Client: An arginine stands out at this site on thymidylate kinase from Escherichia coli, in a helical stretch crowded with positive charge. I have a 93-residue minibinder aimed at it.

Target sequence: MRSKYIVIEGLEGAGKTTARNVVVETLEQLGIRDMVFTREPGGTQLAEKLRSLVLDIKSVGDEVITDKAEVLMFYAARVQLVETVIKPALANGTWVIGDRHDLSTQAYQGGGRGIDQHMLATLRDAVLGDFRPDLTLYLDVTPEVGLKRARARGELDRIEQESFDFFNRTRARYLELAAQDKSIHTIDATQPLEAVMDAIRTTVTHWVKELDA

Starting binder: GVEEDLEELFEEILEFMDENFPGSGAAEFLADLIKEFDKDSDEDQELALYALDGLMDQAEFAGDRALFRRAYYYFERALRVFRRLREERAARQ

Computed backbone of the complex, before any changes:
């Protein structure tokens, strides 16, 4: 079986760390043990510096980073990670489990910030060509539920900078894109955590078994 | 019983957090939640699990595999204890 690229997506508080652990455990039970983990933006020295510039409240003092500059920095981090970490791992037979990828940019910058979808599609195609995850697990949660969970996780400061309207638009874009792409599997993450874990386990197990068909 | 198991779990978690997660927002949240924890509240149980998940994420970000495994142990133990609490609650109705 050829190694695959699996990505986990969702709003803050959706449970992506737990989901990753369930994916890992499920793959191990299926005999897949050679895995690396990524997060975006991040995962290389350059990508981690870009992450700090984009996500750190005080990264550039009082200067406001423009929406287009933000998008370009996400894509710079993404291409560095894809070319230097993800593609080489896959070429060596190593599975890659990612925390966020291009769908995050489509949802957050496209939906949340309202950036032109044609611009984002053009950047994606220029940067990634045909490179896409083999499976995306989208953990669907309402902003209200996600915020409460994010507070428990200690993630309050970044979330408090954006409105619920931003997160509602982001969620709406995630759902729209998931409906158009069969490689994106939506998981109802408003359920109790054990039910979310069971849904992920079932989805991943079924998906892996169909790869052998 | 399960109430004693819960008390032991929380005592161990508090010590674990004091030793390994000073200044962590998730650790502070969980410590506050433990002080007034309602064993029959689904919300309290879920929030505790998400706080433990946050500790796991912090350990992984730091690249500390041993710390991650210890946080994961408490996450799994919490799942089992909370499942028993819910089962006992269901039996009382």
């Amino acid at each position: 079986m050829r190694s695959k690229y699996i990505v986990i997506e969702g709003l803050e508080g959706a449970g992506k760390t737990t989901a990753r652990n369930v994916v890992v455990e499920t793959l191990e039970q299926l005999g897949i043990r050679d895995m690396v983990f990524t997060r975006e933006p991040g995962g290389t020295q350059l990508a981690e510096k870009l992450r700090s510039l984009v996500l750190d409240i005080k990264s550039v003092g009082d200067e406001v980073i423009t929406d287009k500059a933000e998008v370009l920095m996400f894509y710079a981090a993404r291409v560095q990670l894809v070319e230097t970490v993800i593609k080489p791992a896959l070429a060596n037979g190593t599975w890659v489990i990612g925390d966020r990828h291009d769908l995050s940019t489509q949802a957050y910058q496209g939906g949340g910030r309202g950036i032109d979808q044609h611009m984002l599609a053009t950047l994606r195609d220029a940067v990634l060509g045909d490179f896409r995850p083999d499976l995306t697990l989208y953990l669907d949660v309402t902003p209200e539920v996600g915020l409460k969970r994010a507070r428990a996780r200690g993630e309050l400061d970044r979330i408090e900078q954006e409105s619920f309207d931003f997160f509602n638009r982001t969620r709406a874009r995630y759902l729209e894109l998931a409906a158009q792409d069969k490689s994106i599997h939506t998981i109802d993450a408003t359920q109790p955590l054990e039910a979310v874990m069971d849904a992920i386990r079932t989805t991943v197990t079924h998906w892996v078994k169909e790869l052998d068909a | 019983g399960v109430e004693e198991d819960l008390e032991e779990l929380f005592e161990e978690i508090l010590e674990f957090m004091d030793e390994n997660f000073p200044g962590s927002g998730a650790a502070e949240f969980l410590a506050d939640l433990i002080k007034e924890f309602d064993k029959d509240s689904d919300e309290d149980q879920e929030l505790a699990l998400y706080a433990l998940d946050g500790l796991m994420d912090q350990a992984e970000f730091a690249g500390d595999r041993a710390l991650f495994r210890r946080a994961y142990y408490y996450f799994e133990r919490a799942l089992r204890v909370f499942r028993r609490l819910r089962e006992e609650r269901a039996a009382r109705q």

How do the two meet?

Consultant: That arginine is the target's Arg153, which lies against the binder's second and third helices. The third helix also reaches the target's Thr17, Thr18 and Leu193, while the fourth faces Glu25, Glu194 and Met197. Every structure and effect I describe is a computed prediction, with no experiment to confirm it. Each round is compared with the parent, the best design up to that point.

Client: What does Phe68→Tyr do, in the binder's fourth helix?

Consultant: It is predicted to be neutral. Phe68 only grazes the target's Arg20 and Asn21. The added hydroxyl forms a hydrogen bond with Asn21, while the binder's Phe29 loses touch with the target's Arg151. There is no net gain, so the parent stays.

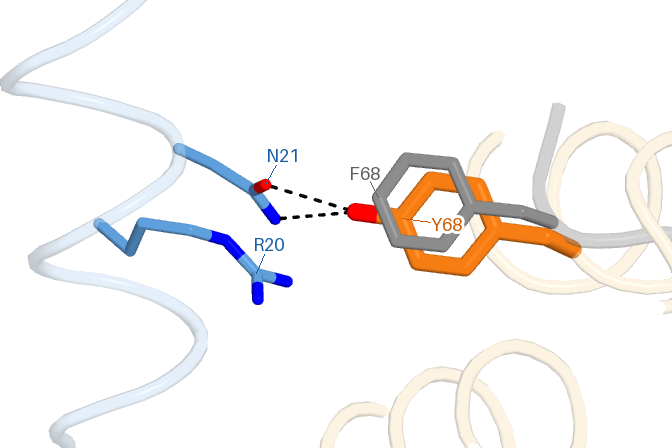
Phe68→Tyr beside Arg20 and Asn21, with the old side chain in gray, the new one in orange and target residues in blue. Only one of the repeated predictions is pictured each time, with dashes for its possible hydrogen bonds; the text goes by what most predictions agree on, which may be fewer bonds.

Client: And Glu46→Phe + Phe61→Asp, both in the third helix?

Consultant: That design ranks far worse. In the parent, Glu46 rests against the target's Pro192 and hydrogen-bonds to the backbone of Leu193, while Phe61 leans on the target's Arg39. The mutant cannot be placed reliably on the target. Phenylalanine cannot make that hydrogen bond, which may matter, but the pair doesn't tell us which mutation is responsible.

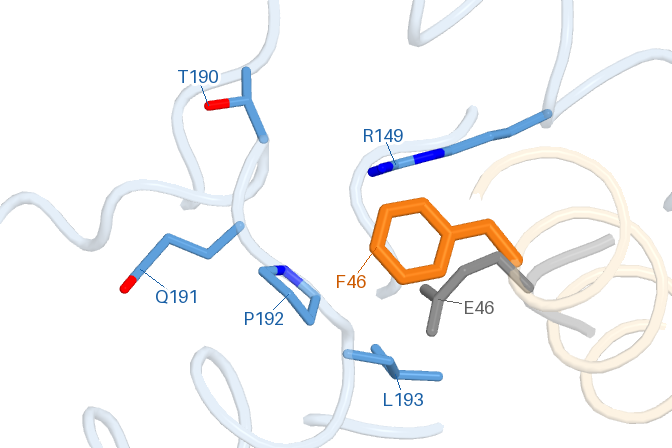
Glu46→Phe near the target's Arg149, Gln191, Pro192 and Leu193.

Client: How about Phe29→Val + Tyr50→Asp, in the second and third helices?

Consultant: Together they are predicted to diminish binding sharply. Phe29 normally covers the target's Arg151 and Ala152. Tyr50 hydrogen-bonds to the target's Arg149 and nestles against Arg149, Arg153 and Leu193. With both rings replaced by short side chains, no dependable arrangement emerges. Lost surface is a plausible cause, though I can't divide the effect between them.

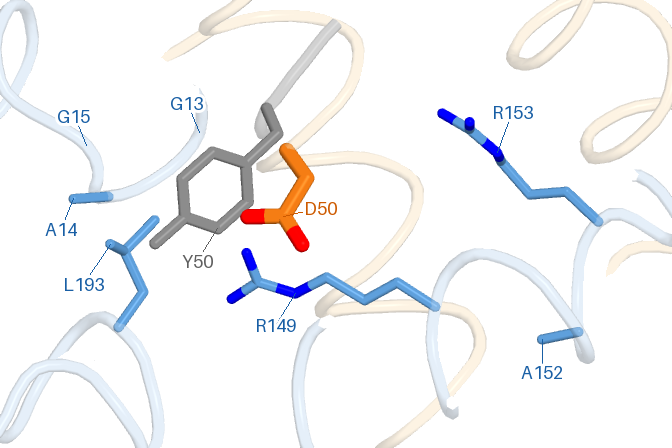
Tyr50→Asp among the target's Gly15, Arg149, Arg153 and Leu193.

Client: What happens with Tyr50→Leu + Arg86→Asn?

Consultant: The result is a much poorer predicted binder, with no trustworthy placement. Leucine is hydrophobic but lacks tyrosine's flat ring and the hydroxyl that bonds to Arg149. Asparagine, in the fourth helix, cannot reproduce the salt bridge from Arg86 to the target's Glu194. Either loss could contribute.

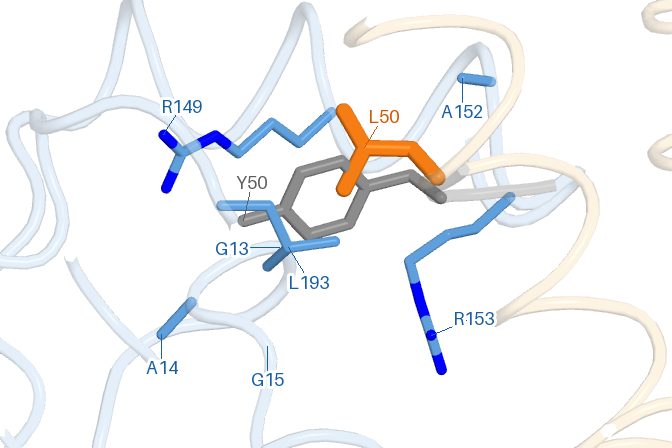
Tyr50→Leu with the target's Arg149, Ala152, Arg153 and Leu193 around it.

Client: And Tyr50→Lys by itself?

Consultant: It is predicted to be strongly deleterious, and again the complex is too uncertain to read. Changing this position alone is therefore enough for a large loss. I infer that the ring and hydroxyl suit the space between Arg149, Arg153 and Leu193, and that a positive charge beside those arginines is an added burden. The starting design remains the parent.

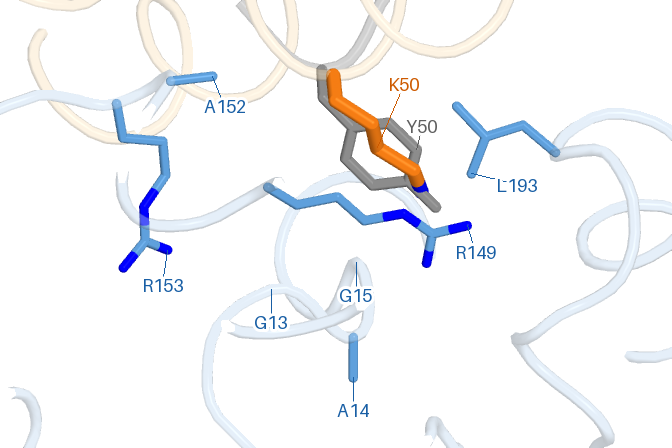
Tyr50→Lys next to the target's Arg149, Arg153 and Leu193.

Client: What about Phe68→Thr?

Consultant: It ranks about level with the parent. The small threonine gives up the faint contact with Arg20 and Asn21 and finds no consistent partner on the target. Since neither adding a hydroxyl nor removing the ring matters much, position 68 appears peripheral, and phenylalanine stays.

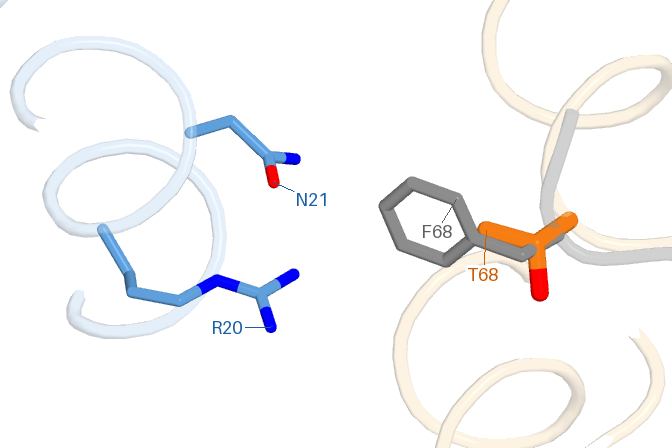
Phe68→Thr opposite the target's Arg20 and Asn21.

Client: How does Glu46→Pro fare?

Consultant: It is expected to be a far weaker binder, and its position on the target is unresolved. Proline has no carboxylate to bond with the Leu193 backbone, and it can also distort a helix. Phenylalanine lacks that carboxylate too, so the missing bond is a possible common explanation, though proline's effect on the backbone may be enough here.

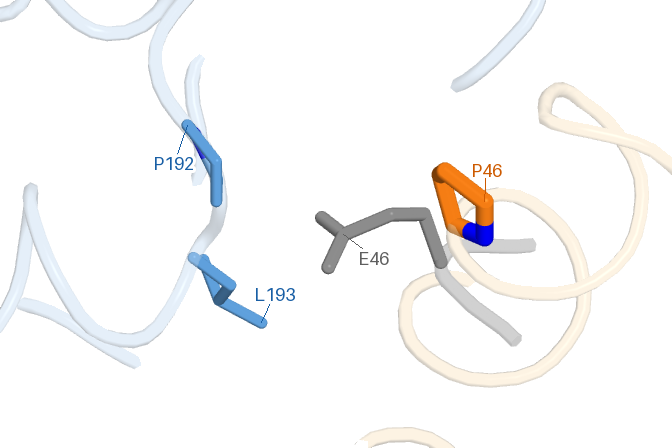
Glu46→Pro by the target's Pro192 and Leu193.

Client: What does Glu76→Arg do, in the fourth helix?

Consultant: Predicted binding is essentially unchanged. Glu76 sits near the target's Glu25, so reversing its charge removes a possible repulsion. Yet the arginine only brushes Glu25 and forms no salt bridge. That pairing of like charges seems to cost little, and the mutation is not kept.

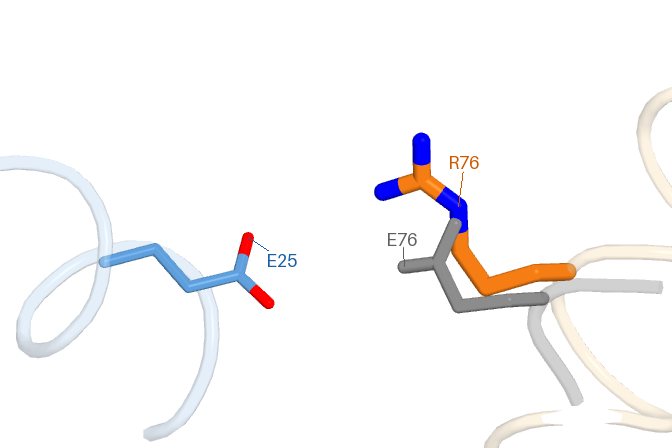
Glu76→Arg facing the target's Glu25.

Client: And Glu76→Tyr?

Consultant: This is predicted to boost binding. Tyrosine also removes the negative charge near Glu25, but its ring settles against the target's Met197. As arginine removes that charge without benefit, the likelier source of the gain is the new contact, since aromatic rings pair well with methionine's nonpolar, sulfur-containing side chain. The Tyr76 design becomes the parent.

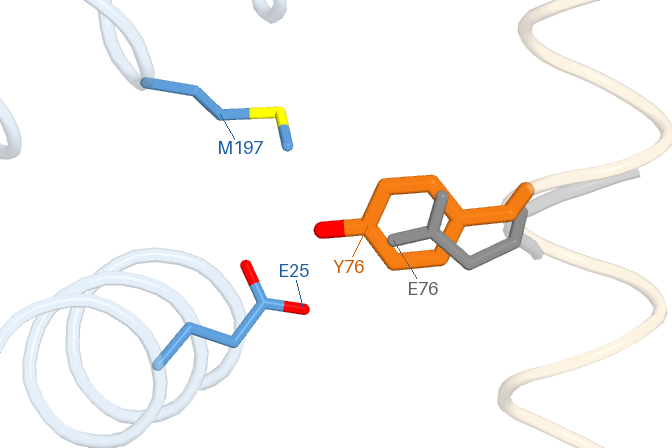
Glu76→Tyr with the target's Glu25 and Met197.

Client: What about Arg83→Tyr, further along that helix?

Consultant: It ranks far below the new parent. Arg83 makes a salt bridge with the target's Glu194, whereas tyrosine hardly reaches it. A backbone hydrogen bond between the binder's Asp53 and the target's Arg153 appears, but evidently doesn't compensate. Glu194 seems to call for a long, positive partner here.

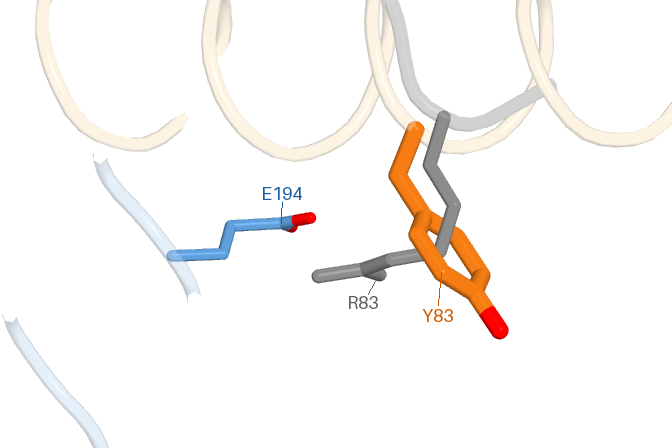
Arg83→Tyr beside the target's Glu194.

Client: And Leu79→Val, between those two positions?

Consultant: Valine is predicted to diminish binding greatly. Leu79 lies against both Glu194 and Met197, and the shorter valine keeps only Glu194. That fits the reading of Tyr76, that covering Met197 is valuable. Valine is also less favorable in a helix, which may add to the loss. Leucine stays.

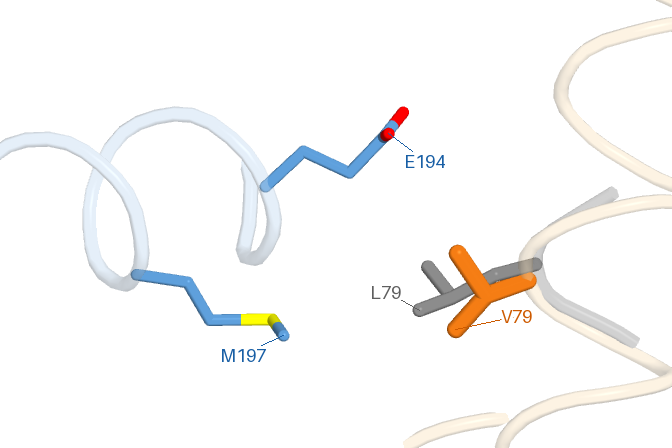
Leu79→Val near the target's Glu194 and Met197.

Client: How does Asp53→Glu turn out, in the middle of the third helix?

Consultant: It gives a better predicted binder. Asp53 touches the target's Thr17, hydrogen-bonds to the side chain and backbone of Thr18, and forms a salt bridge with Arg153. Glutamate keeps all of that and also fits against Gly15 and Thr18. Its extra methylene probably lets the same charge sit more snugly where the target's glycine-rich loop enters a helix. Glu53 joins Tyr76 in the parent.

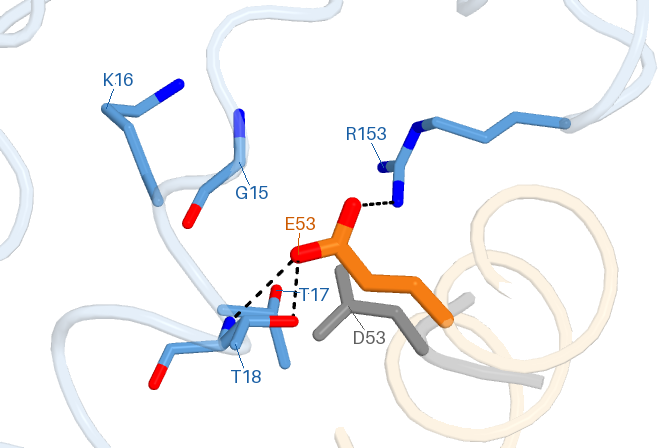
Asp53→Glu among the target's Gly15, Thr17, Thr18 and Arg153.

Client: What about Phe61→Asp + Tyr72→Lys?

Consultant: The pair is predicted to be beneficial. Asp61 replaces a ring resting on Arg39 with a salt bridge to it. Lys72, in the fourth helix, keeps tyrosine's contact with the target's Asn21 but loses its hydrogen bond to Glu25. Neither mutation is tested alone, so the gain can't be assigned to either, and both enter the parent. Because Asp61 is accommodated here, Glu46→Phe becomes the likelier cause of the earlier pair's decline.

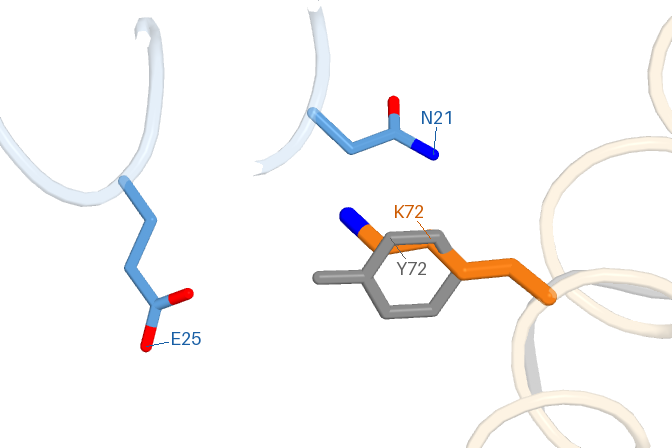
Tyr72→Lys alongside the target's Asn21 and Glu25.

Client: And Glu43→Arg + Glu53→Ala, both in the third helix?

Consultant: That is expected to be a much weaker binder. Glu43 has a salt bridge with the target's Lys148, and arginine turns it into a meeting of positive charges. Ala53 loses the bonds to Thr18 and Arg153, retaining only a light touch on Thr18. The binder's Tyr50 also slips off Arg153, and its Asp57 no longer sits near the target's Glu155. Both mutations look unfavorable, but their shares are unknown, and neither is kept.

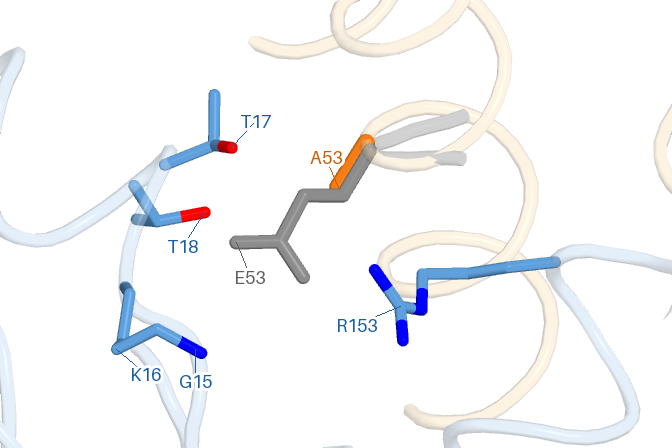
Glu53→Ala near the target's Gly15, Thr17, Thr18 and Arg153.

Client: What does Asp61→Asn do?

Consultant: It is predicted to be neutral. Asparagine has a similar shape without the charge, and the salt bridge with Arg39 fades to a marginal contact. That bridge therefore seems dispensable, a reason not to attribute the gain from Phe61→Asp + Tyr72→Lys to it. The contacts leave that gain unexplained. The parent keeps Asp61.

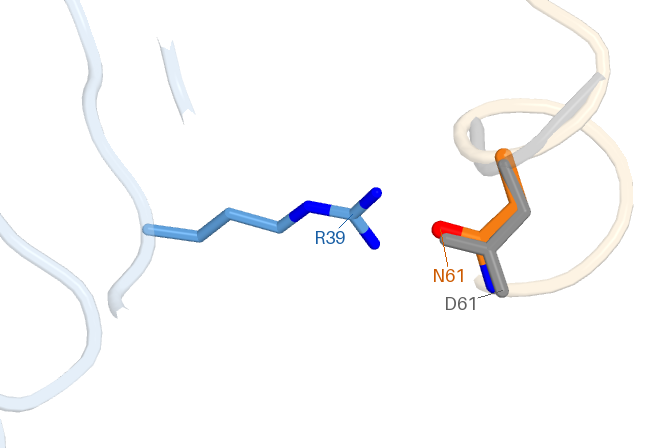
Asp61→Asn opposite the target's Arg39.

Client: And Phe68→Tyr on the current parent?

Consultant: It ranks about the same. Here Phe68 skims Thr17, Arg20 and Asn21, and tyrosine makes hydrogen bonds to Arg20 and Asn21. At the edge of an interface, such bonds may merely replace ones made with water, which would fit this position's indifference throughout. Phenylalanine remains.

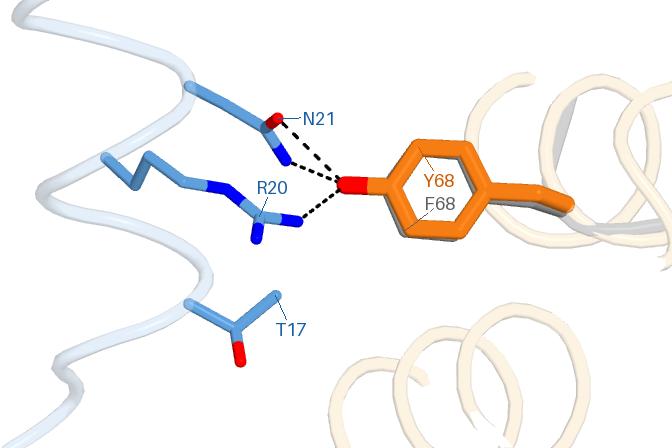
Phe68→Tyr by the target's Thr17, Arg20 and Asn21.

Client: What about Glu53→Val?

Consultant: Valine is predicted to be highly deleterious. It still touches Arg153, but the salt bridge, the hydrogen bonds to Thr18 and the contacts with Gly15 and Thr17 disappear. The binder's Glu46 also stops resting against Leu193. Alongside the aspartate and alanine results, this suggests that the spot needs a carboxylate, preferably with glutamate's reach. The parent stands.

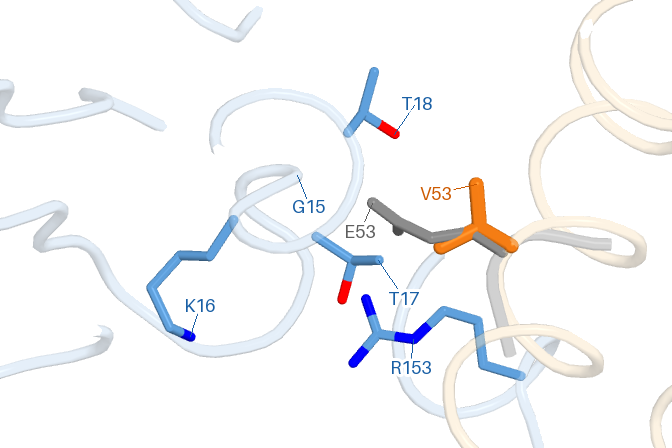
Glu53→Val amid the target's Gly15, Thr17, Thr18 and Arg153.

Client: Which design comes out best overall?

Consultant: The one carrying Asp53→Glu + Phe61→Asp + Tyr72→Lys + Glu76→Tyr. It ranks far better than the start, and its interface is predicted with confidence.

Final binder: GVEEDLEELFEEILEFMDENFPGSGAAEFLADLIKEFDKDSDEDQELALYALEGLMDQAEDAGDRALFRRAKYYFYRALRVFRRLREERAARQ

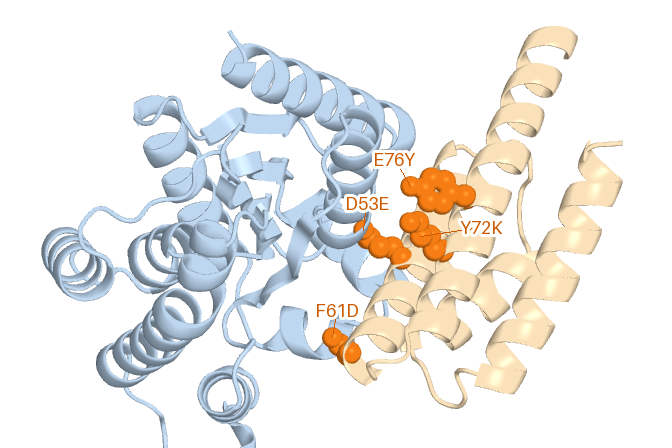
The whole final complex, with the target in pale blue, the binder in pale orange and side chains that differ from the start as orange spheres.

Client: So what does this target want from a binder?

Consultant: On the binder's third helix, the predictions favor glutamate at 53, linking the target's Thr18 and Arg153, tyrosine at 50 against Arg149, Arg153 and Leu193, and glutamate at 46 by the Leu193 backbone. On the fourth helix, they favor tyrosine at 76 and leucine at 79 covering the target's Met197, with arginine at 83 pairing with Glu194.

The binder's Phe29, Glu43 and Arg86 look worth preserving, though each is changed only alongside another mutation. Asp61 and Lys72 are favored as a pair, with the charge at 61 apparently optional, and position 68 accepts every side chain tried.

The predictions argue against a small nonpolar residue at 53, lysine or loss of the ring at 50, proline at 46, a shorter side chain at 79 and loss of the positive charge at 83. They give no reward for extra hydrogen bonds at the rim around Arg20 and Asn21.